# Designing a minibinder for an NAD(P)-binding domain-containing protein

The target is an NAD(P)-binding domain-containing protein from Micromonosporaceae.

Target sequence: MRLAVIGAAGRIGSRIVTEARGRGHEVTSVVRTGGDADHVVVADVFDPSAVAAAVAGADVVVNAAGHAAQLDDAGFYVRAARSVVAALRTLDPPPRLIVVGGFGSLRDPAGGQYADRPGLPVQAAPEIVGQRDALTYYRDVEDLYWTYVSPPPGGIAPGERTGTFQLARDTIGDREVSSTLVSMEDYAIAVVDEAVHARHPHACVVVMG

Starting binder: DRPYELMEEIVEAYNRGDDEEMERLKDELAEELRREFGLDEDDVRDWFENEDNPEDVLIYIRSLI

This is the structural model for those sequences.
Amino acid sequence: MRLAVIGAAGRIGSRIVTEARGRGHEVTSVVRTGGDADHVVVADVFDPSAVAAAVAGADVVVNAAGHAAQLDDAGFYVRAARSVVAALRTLDPPPRLIVVGGFGSLRDPAGGQYADRPGLPVQAAPEIVGQRDALTYYRDVEDLYWTYVSPPPGGIAPGERTGTFQLARDTIGDREVSSTLVSMEDYAIAVVDEAVHARHPHACVVVMG
Amino acid sequence: DRPYELMEEIVEAYNRGDDEEMERLKDELAEELRREFGLDEDDVRDWFENEDNPEDVLIYIRSLI
């Protein structure tokens, strides 16, 4: 199949590209900077016309766009989401959308969402709250097929490609946050599995180790 | 992937009670995070000072990088 990966130069985006190509899929890497090359397209994620042109003809689009860690931009993920959705709405048929999400919307075992935990550092809030707010936006999107793939609360990191992870709906009830770390490589397997099988329309799913 | 290696080593040092090594690794991590991602070293150090278990800080760091 044909995938387009927005944010393909990032840590997670690049692993999704590697996994999909390793399975024999055609992958267009959509990047913010650089020159055009084979299977690489430069597009501003905040320009819906550029995004639409970059992803035209894809069966699945993966939104793995992120921002620089020091930017205090809580609106980044919602603006990127609105732009990507606007772009896909101009395509016929529109591709399926998979979103590389965050864990902020997941329920803490003590109740409430992780984005609302007391003591959340001010510097982490734009990422964690912004990703939660983006999921809220996607839940209002009814005219596109989308799946939001959350890392676990323990996070994701470079590691072994094992294929021995589990998927859960957007509630984690029984694990310590620190014990649920998943490799970026296994996270990429889960993303490409969803691209192939289309199992979770209009849902947030969590990749757990 | 030096920041992720340092984070793993911090957890290992904490679990074995090696406070001196843990503090050295936190300093090295703060320097690497500034160098690669532009995070303020004093902010990162303050996060660690506010938590007894370093894993509670590393959750946030992993979300930022």
């Amino acid at each position: 199949m044909r995938l387009a990966v927005i944010g393909a130069a990032g840590r997670i985006g690049s692993r999704i590209v590697t996994e999909a190509r390793g399975r024999g899929h055609e992958v267009t890497s959509v990047v913010r900077t650089g020159g055009d090359a084979d299977h690489v397209v430069v597009a501003d994620v905040f320009d819906p016309s550029a995004v639409a042109a970059a992803v035209a003809g894809a069966d699945v689009v993966v939104n793995a766009a992120g921002h620089a860690a020091q930017l205090d931009d809580a609106g980044f993920y919602v603006r990127a989401a609105r732009s990507v959705v606007a772009a896909l709405r101009t395509l016929d048929p529109p591709p399926r959308l998979i979103v590389v999400g965050g864990f902020g919307s997941l329920r803490d075992p003590a109740g409430g969402q992780y984005a609302d935990r007391p003591g959340l550092p001010v510097q982490a809030a734009p990422e964690i709250v912004g990703q939660r707010d983006a999921l809220t936006y996607y839940r209002d999107v009814e005219d596109l097929y989308w799946t939001y793939v959350s890392p676990p609360p323990g996070g994701i990191a470079p590691g072994e490609r094992t294929g021995t992870f589990q998927l859960a709906r957007d509630t984690i009830g029984d694990r310590e946050v620190s014990s649920t770390l998943v490799s970026m490589e296994d996270y990429a397997i889960a993303v490409v599995d969803e691209a192939v099988h289309a199992r979770h329309p209009h849902a947030c799913v969590v990749v757990m180790g | 992937d030096r920041p992720y290696e340092l984070m793993e080593e911090i957890v290992e040092a904490y679990n074995r009670g090696d406070d001196e090594e843990m503090e050295r690794l936190k300093d090295e991590l703060a320097e690497e995070l500034r160098r690669e991602f532009g995070l303020d070293e004093d902010d990162v150090r303050d996060w660690f000072e506010n938590e007894d278990n370093p894993e509670d800080v590393l959750i946030y760091i992993r979300s930022l990088i």

All structures and binding outcomes here are computed predictions, untested by experiment.

## Round 1: R34E

Does R34E sacrifice binding strength? No, predicted strength is about the same. The mutation reverses a charge in binder helix 2, but neither version docks convincingly, so there are no contacts to compare. The starting design remains the running best.

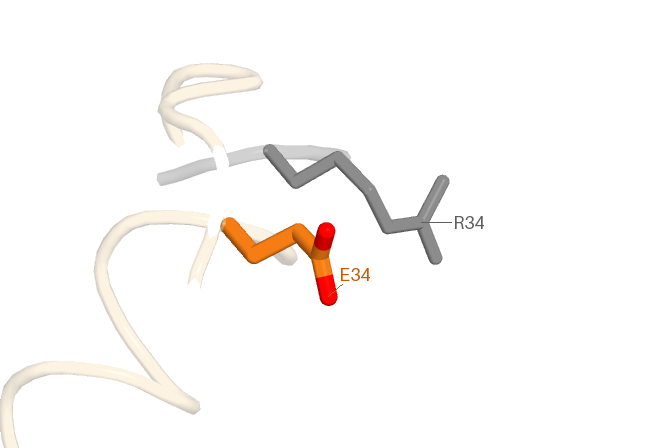
R34E, with no target residue near enough to draw; close-ups show old side chains in gray, new ones in orange and target residues in blue. Only one of the repeated predictions is pictured each time, with dashes for its possible hydrogen bonds; the text counts only contacts that most of the models share.

## Round 2: Y14F, N53D, D56I and I59G

Are Y14F, N53D, D56I and I59G favourable or unfavourable for binding? Favourable, the prediction says, and all four carry forward. A credible complex emerges: in binder helix 4, I56 grazes target R117 and V177, while G59 skims target F103 and P153 to G155. Binder F14 and D53 make no lasting contact. Less charge and bulk may help the helix approach, though no single mutation can be credited.

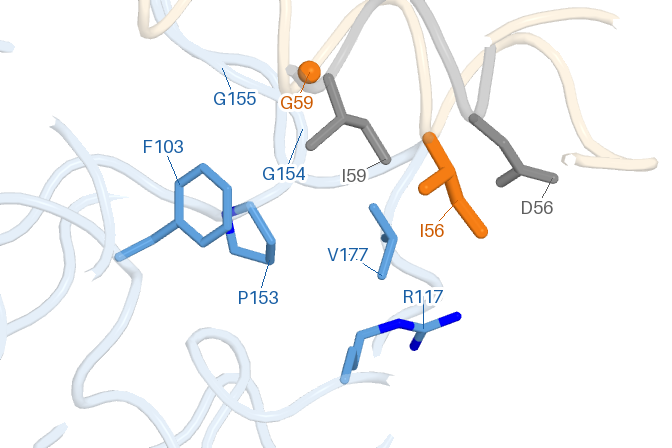
I59G and D56I with target F103, R117, P153, G154, G155 and V177.

## Round 3: E51Y and S63W

If we introduced E51Y and S63W, should we expect the binder to improve? No, expect a large decline. Binder E51, in a loop, has no regular partner, while S63 lightly meets target F103, E127 and I128. The variant cannot be placed reliably. Tryptophan may be too bulky here, but either mutation could be responsible.

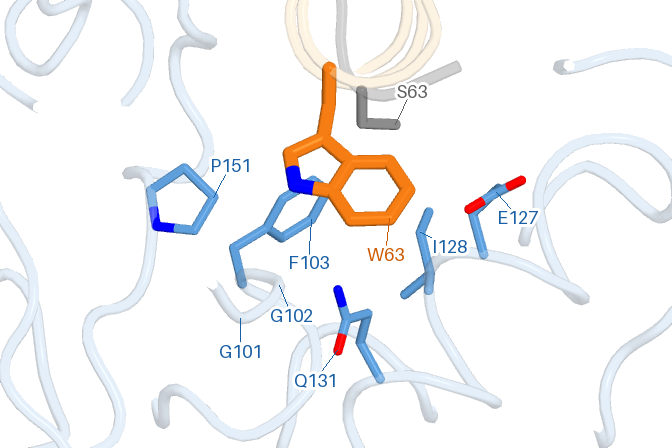
S63W with target F103, E127, I128 and their neighbours.

## Round 4: K26A, F37Y, E51Y and S63I

True or false: would the K26A, F37Y, E51Y and S63I variant outperform the running best? False, it is predicted to underperform. Beforehand, binder F37 rests against target A69, S63 makes its light contacts, and K26 and E51 have no consistent partners. Afterwards the docking is uncertain, leaving the cause unresolved.

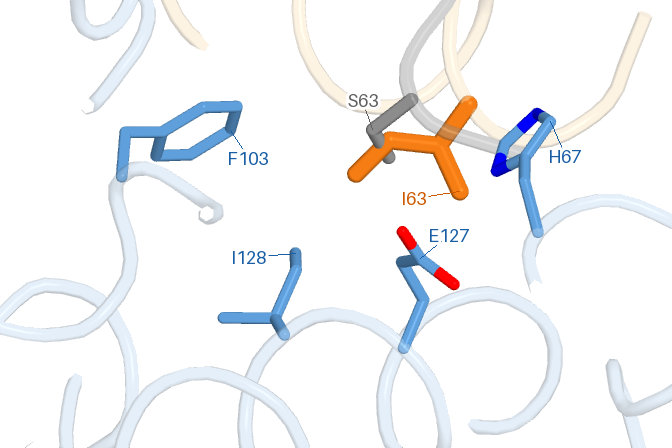
S63I with target H67, F103, E127 and I128.

## Round 5: E36P and G59K

Do E36P and G59K sacrifice binding strength? Yes, predicted strength falls, and no dependable complex forms. Proline removes the salt bridge between binder E36 and target R11 and may distort helix 2. Lysine could also crowd the target's P153 to G155 loop, which binder G59 only skims.

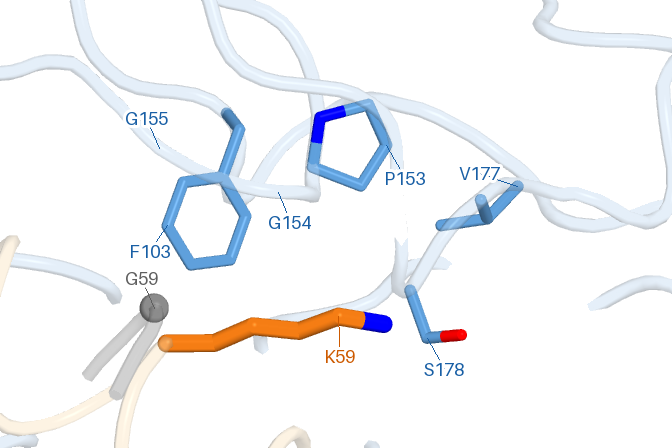
G59K with target F103, P153, G154, G155, V177 and S178.

## Round 6: E55G

Is E55G favourable or unfavourable for binding? Strongly favourable in the prediction, and it joins the running best. Binder E55 leans on target S178, whereas glycine brushes target P153, G154, V177 and S178. Elsewhere, binder V11, Y60 and L64 gain packing against target S178, G119 and Q123, respectively. Removing the acidic side chain probably lets the whole binder settle more snugly.

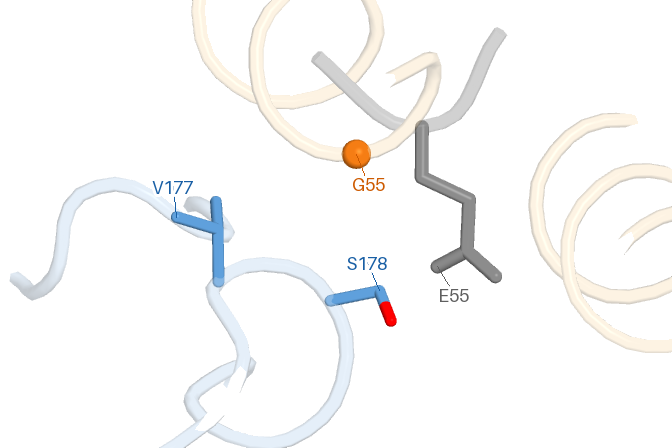
E55G with target V177 and S178.

## Round 7: F37Y and S63I

If we introduced F37Y and S63I, should we expect improvement? Yes, improvement is expected, and both are kept. Binder I63 nestles against target F103, E127 and I128, where serine offers only glancing contact, although binder Y60 loses target G119. Position 37 now has no lasting contact as either residue, so added hydrophobic packing at 63 is the likelier explanation. Round 4 includes this pair too, but with K26A and E51Y and without G55, so context matters.

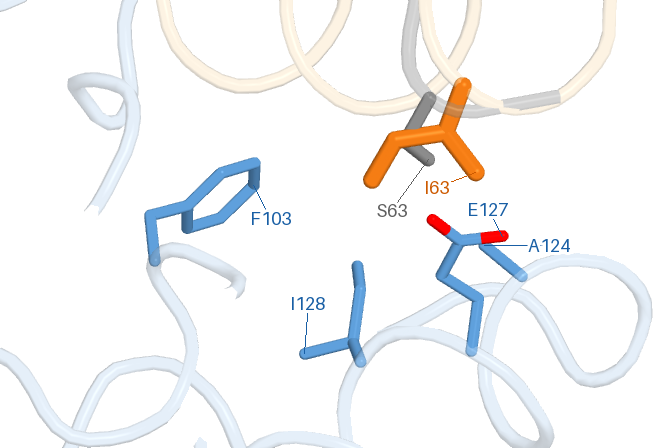
S63I with target F103, A124, E127 and I128.

## Round 8: D43N, I56M, L58G and Y60H

True or false: would D43N, I56M, L58G and Y60H beat the running best? False, the variant is predicted to fall far behind. Binder N43 loses the aspartate's hydrogen bond to target Q123. Binder Y60 lies among target F103, L120, P121 and I128, while the smaller, more polar histidine meets only P121 and Y114. Binder M56 trades target V177 for Y114, P153 and S179, and position 58 stays marginal. Several losses probably add up.

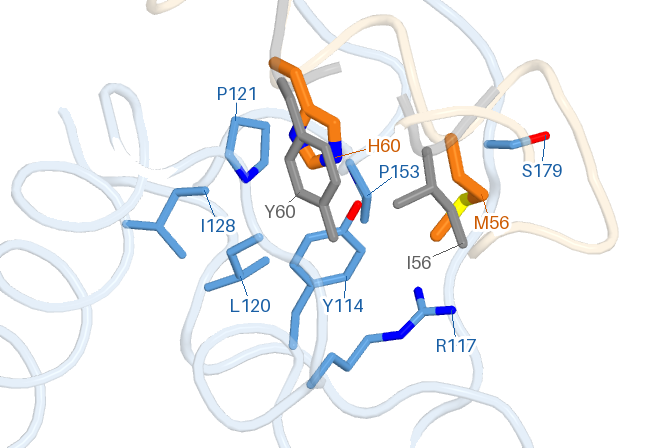
Y60H and I56M with target Y114, L120, P121, I128, P153 and S179.

## Round 9: R45L

Does R45L sacrifice binding strength? No, predicted strength is preserved. Neither arginine nor leucine at this spot in binder helix 3 engages the target consistently, which likely explains the tie. The running best keeps R45.

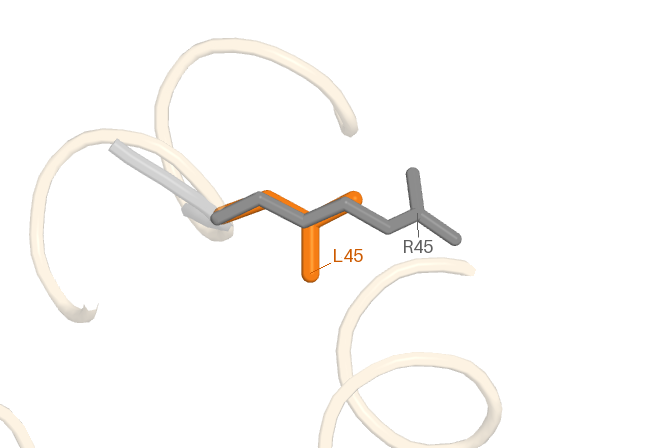
R45L, with no target residue close enough to show.

## Round 10: Y4H, F14Y, L58Q and Y60I

Are Y4H, F14Y, L58Q and Y60I favourable or unfavourable? Strongly unfavourable for predicted binding. In binder helix 1, Y4 hydrogen-bonds to target R11 and rests on A157 and P158, whereas histidine merely grazes A157. Binder I60 retains only target P121. Binder position 14 shifts its faint contact from target S178 to E176, and 58 still brushes G154. Losing the reach of two tyrosines is the likely cost.

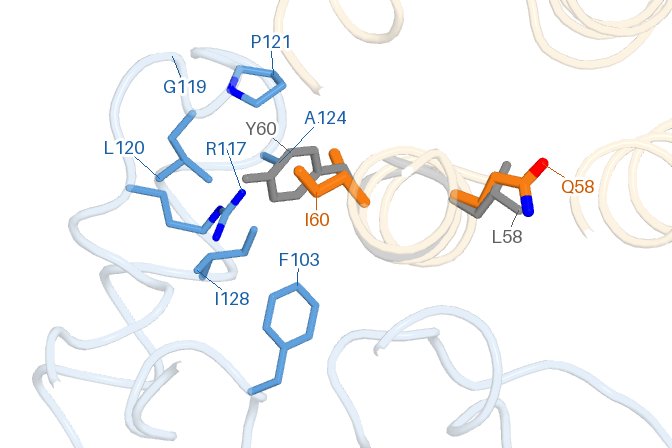
Y60I and L58Q with target F103, L120, P121, I128 and nearby residues.

## Round 11: F14Y, I56S, R62N and L64N

If we introduced F14Y, I56S, R62N and L64N, should we expect improvement? No, expect a steep decline, with no trustworthy docking. In the running best, binder I56 covers target V177, L64 meets target Q123 and A124, and R62 lies along target G155 and L181 while hydrogen-bonding to the G154 backbone. Short polar replacements probably cannot supply that packing. Binder F14 has only a faint contact with target S178 to lose.

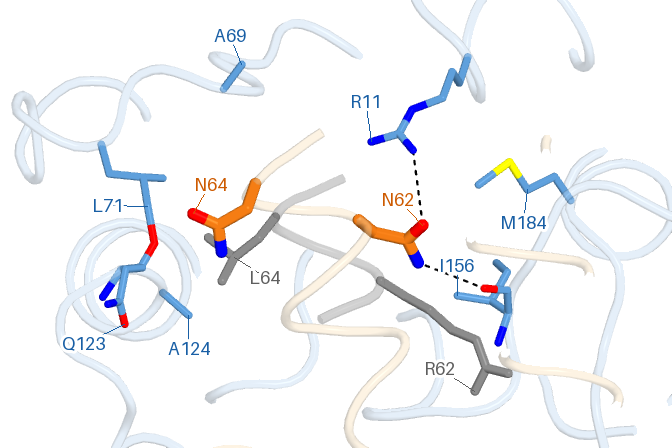
R62N and L64N with target R11, Q123, A124, I156 and surrounding residues.

## Round 12: I56E and G59F

True or false: would I56E with G59F outperform the running best? False, it is predicted to do far worse, and its placement becomes unreliable. Glutamate puts charge where binder I56 meets hydrophobic target V177. Phenylalanine adds a ring where binder G59 passes close to target F103 and P153 to G155. Either could dislodge helix 4.

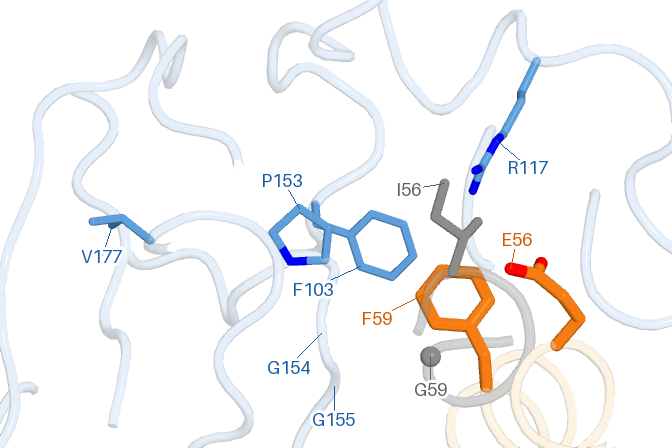
G59F and I56E with target F103, R117, P153, G154, G155 and V177.

## Round 13: I56G and L64F

Do I56G and L64F sacrifice binding strength? Yes, a great deal of predicted strength is lost. Binder G56 only brushes target F103, P153 and V177, giving up isoleucine's firm contact with V177. Binder F64 keeps target Q123 but loses A124. Both aliphatic side chains seem to fit better than their replacements, though their effects cannot be separated.

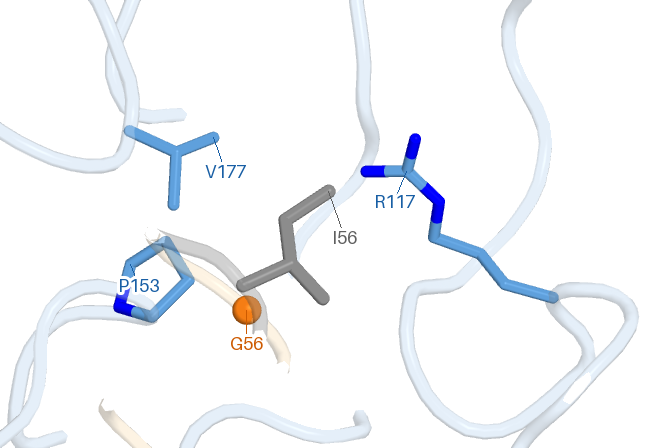
I56G with target R117, P153 and V177.

## Round 14: P3A, M7A, V57A and R62Y

Are P3A, M7A, V57A and R62Y favourable or unfavourable? Favourable for predicted binding, and all four enter the running best. Binder Y62 gives up arginine's hydrogen bond to the target G154 backbone, but keeps G155 and L181 and adds A157. Binder F14 now presses against target S178, and binder D53 gains hydrogen bonds to the target V177 and S178 backbone. The ring plausibly suits this nonpolar patch. Positions 3, 7 and 57 stay out of contact, although the alanines could help indirectly.

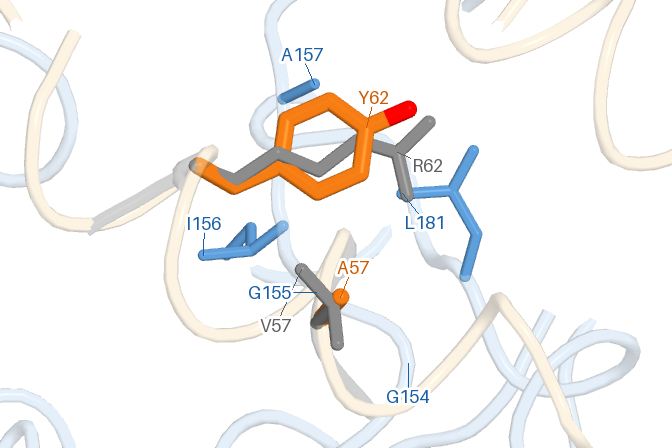
R62Y and V57A with target G154, G155, I156, A157 and L181.

## Round 15: F14H, G55E, L58V and Y62R

If we introduced F14H, G55E, L58V and Y62R, should we expect improvement? No, expect a large drop. Binder E55 hydrogen-bonds to target S178 but brings negative charge near target E176, and binder D53 loses its bonds to V177 and S178. Binder H14 loses target S178, while R62 trades target A157 for the G154 backbone bond. Binder I56 gains target R117, and 58 stays out of contact. As round 6 suggests, glutamate at 55 may cost more than its own contacts repay.

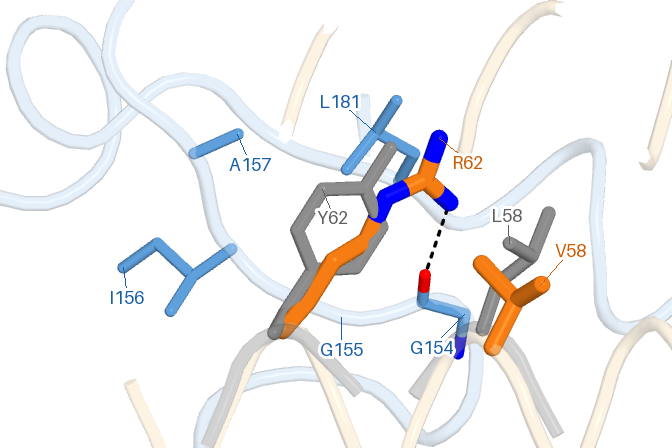
Y62R and L58V with target G154, G155, I156, A157 and L181.

## Round 16: Y62V

True or false: would Y62V outperform the running best? False, it is predicted to underperform, so tyrosine stays. Binder V62 keeps target G155 but loses A157 and L181. This lone mutation suggests that the position needs reach as well as hydrophobicity.

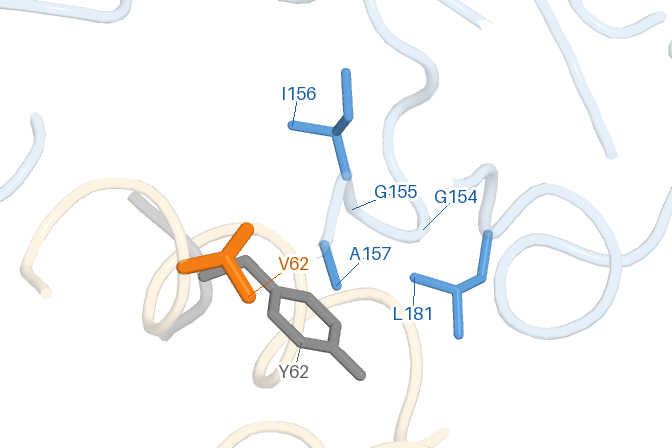
Y62V with target G154, G155, I156, A157 and L181.

## What this target wants from a binder

The overall best is the round 14 design, which combines the mutations from rounds 2, 6, 7 and 14. It has a confidently modelled interface and is predicted to bind far better than the start.

Final binder: DRAYELAEEIVEAFNRGDDEEMERLKDELAEELRREYGLDEDDVRDWFENEDDPGIALGYIYILI

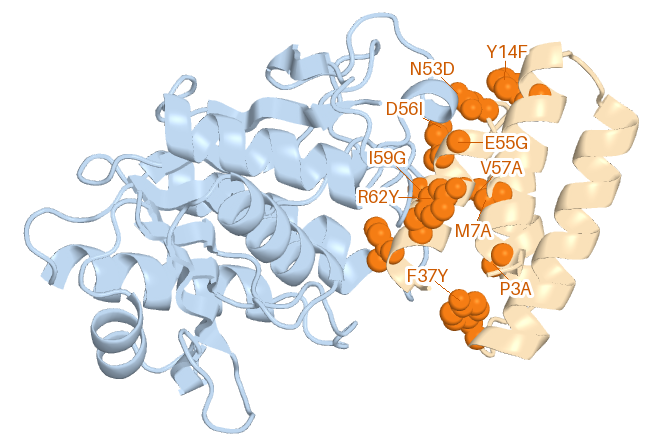
The final complex, with the target in pale blue, the binder in pale orange and side chains that differ from the start as orange spheres.

The predictions favour a close-fitting binder helix 4. Glycines at 55 and 59 appear to make room near the target's P153 to G155 loop. Aliphatic binder residues supply packing: I56 against target V177, I63 against F103, E127 and I128, and L64 against Q123 and A124. Tyrosines cover broader patches, with binder Y60 against target F103, L120, P121 and I128, and Y62 against G155, A157 and L181.

Around this core, binder Y4 engages target R11, A157 and P158, binder V11 and F14 meet target S178, and binder W47 rests on target P121 and Q123. Polar links join binder D43 to target Q123, E51 to R117, D53 to V177 and S178, and the I65 backbone to R11.

The predictions argue against glutamate at binder position 55 and valine at 62. Less certainly, since these mutations come in groups, they discourage bulk at 59, tryptophan at 63, tyrosine at 51, smaller residues at 4 or 60, and replacing I56 or L64.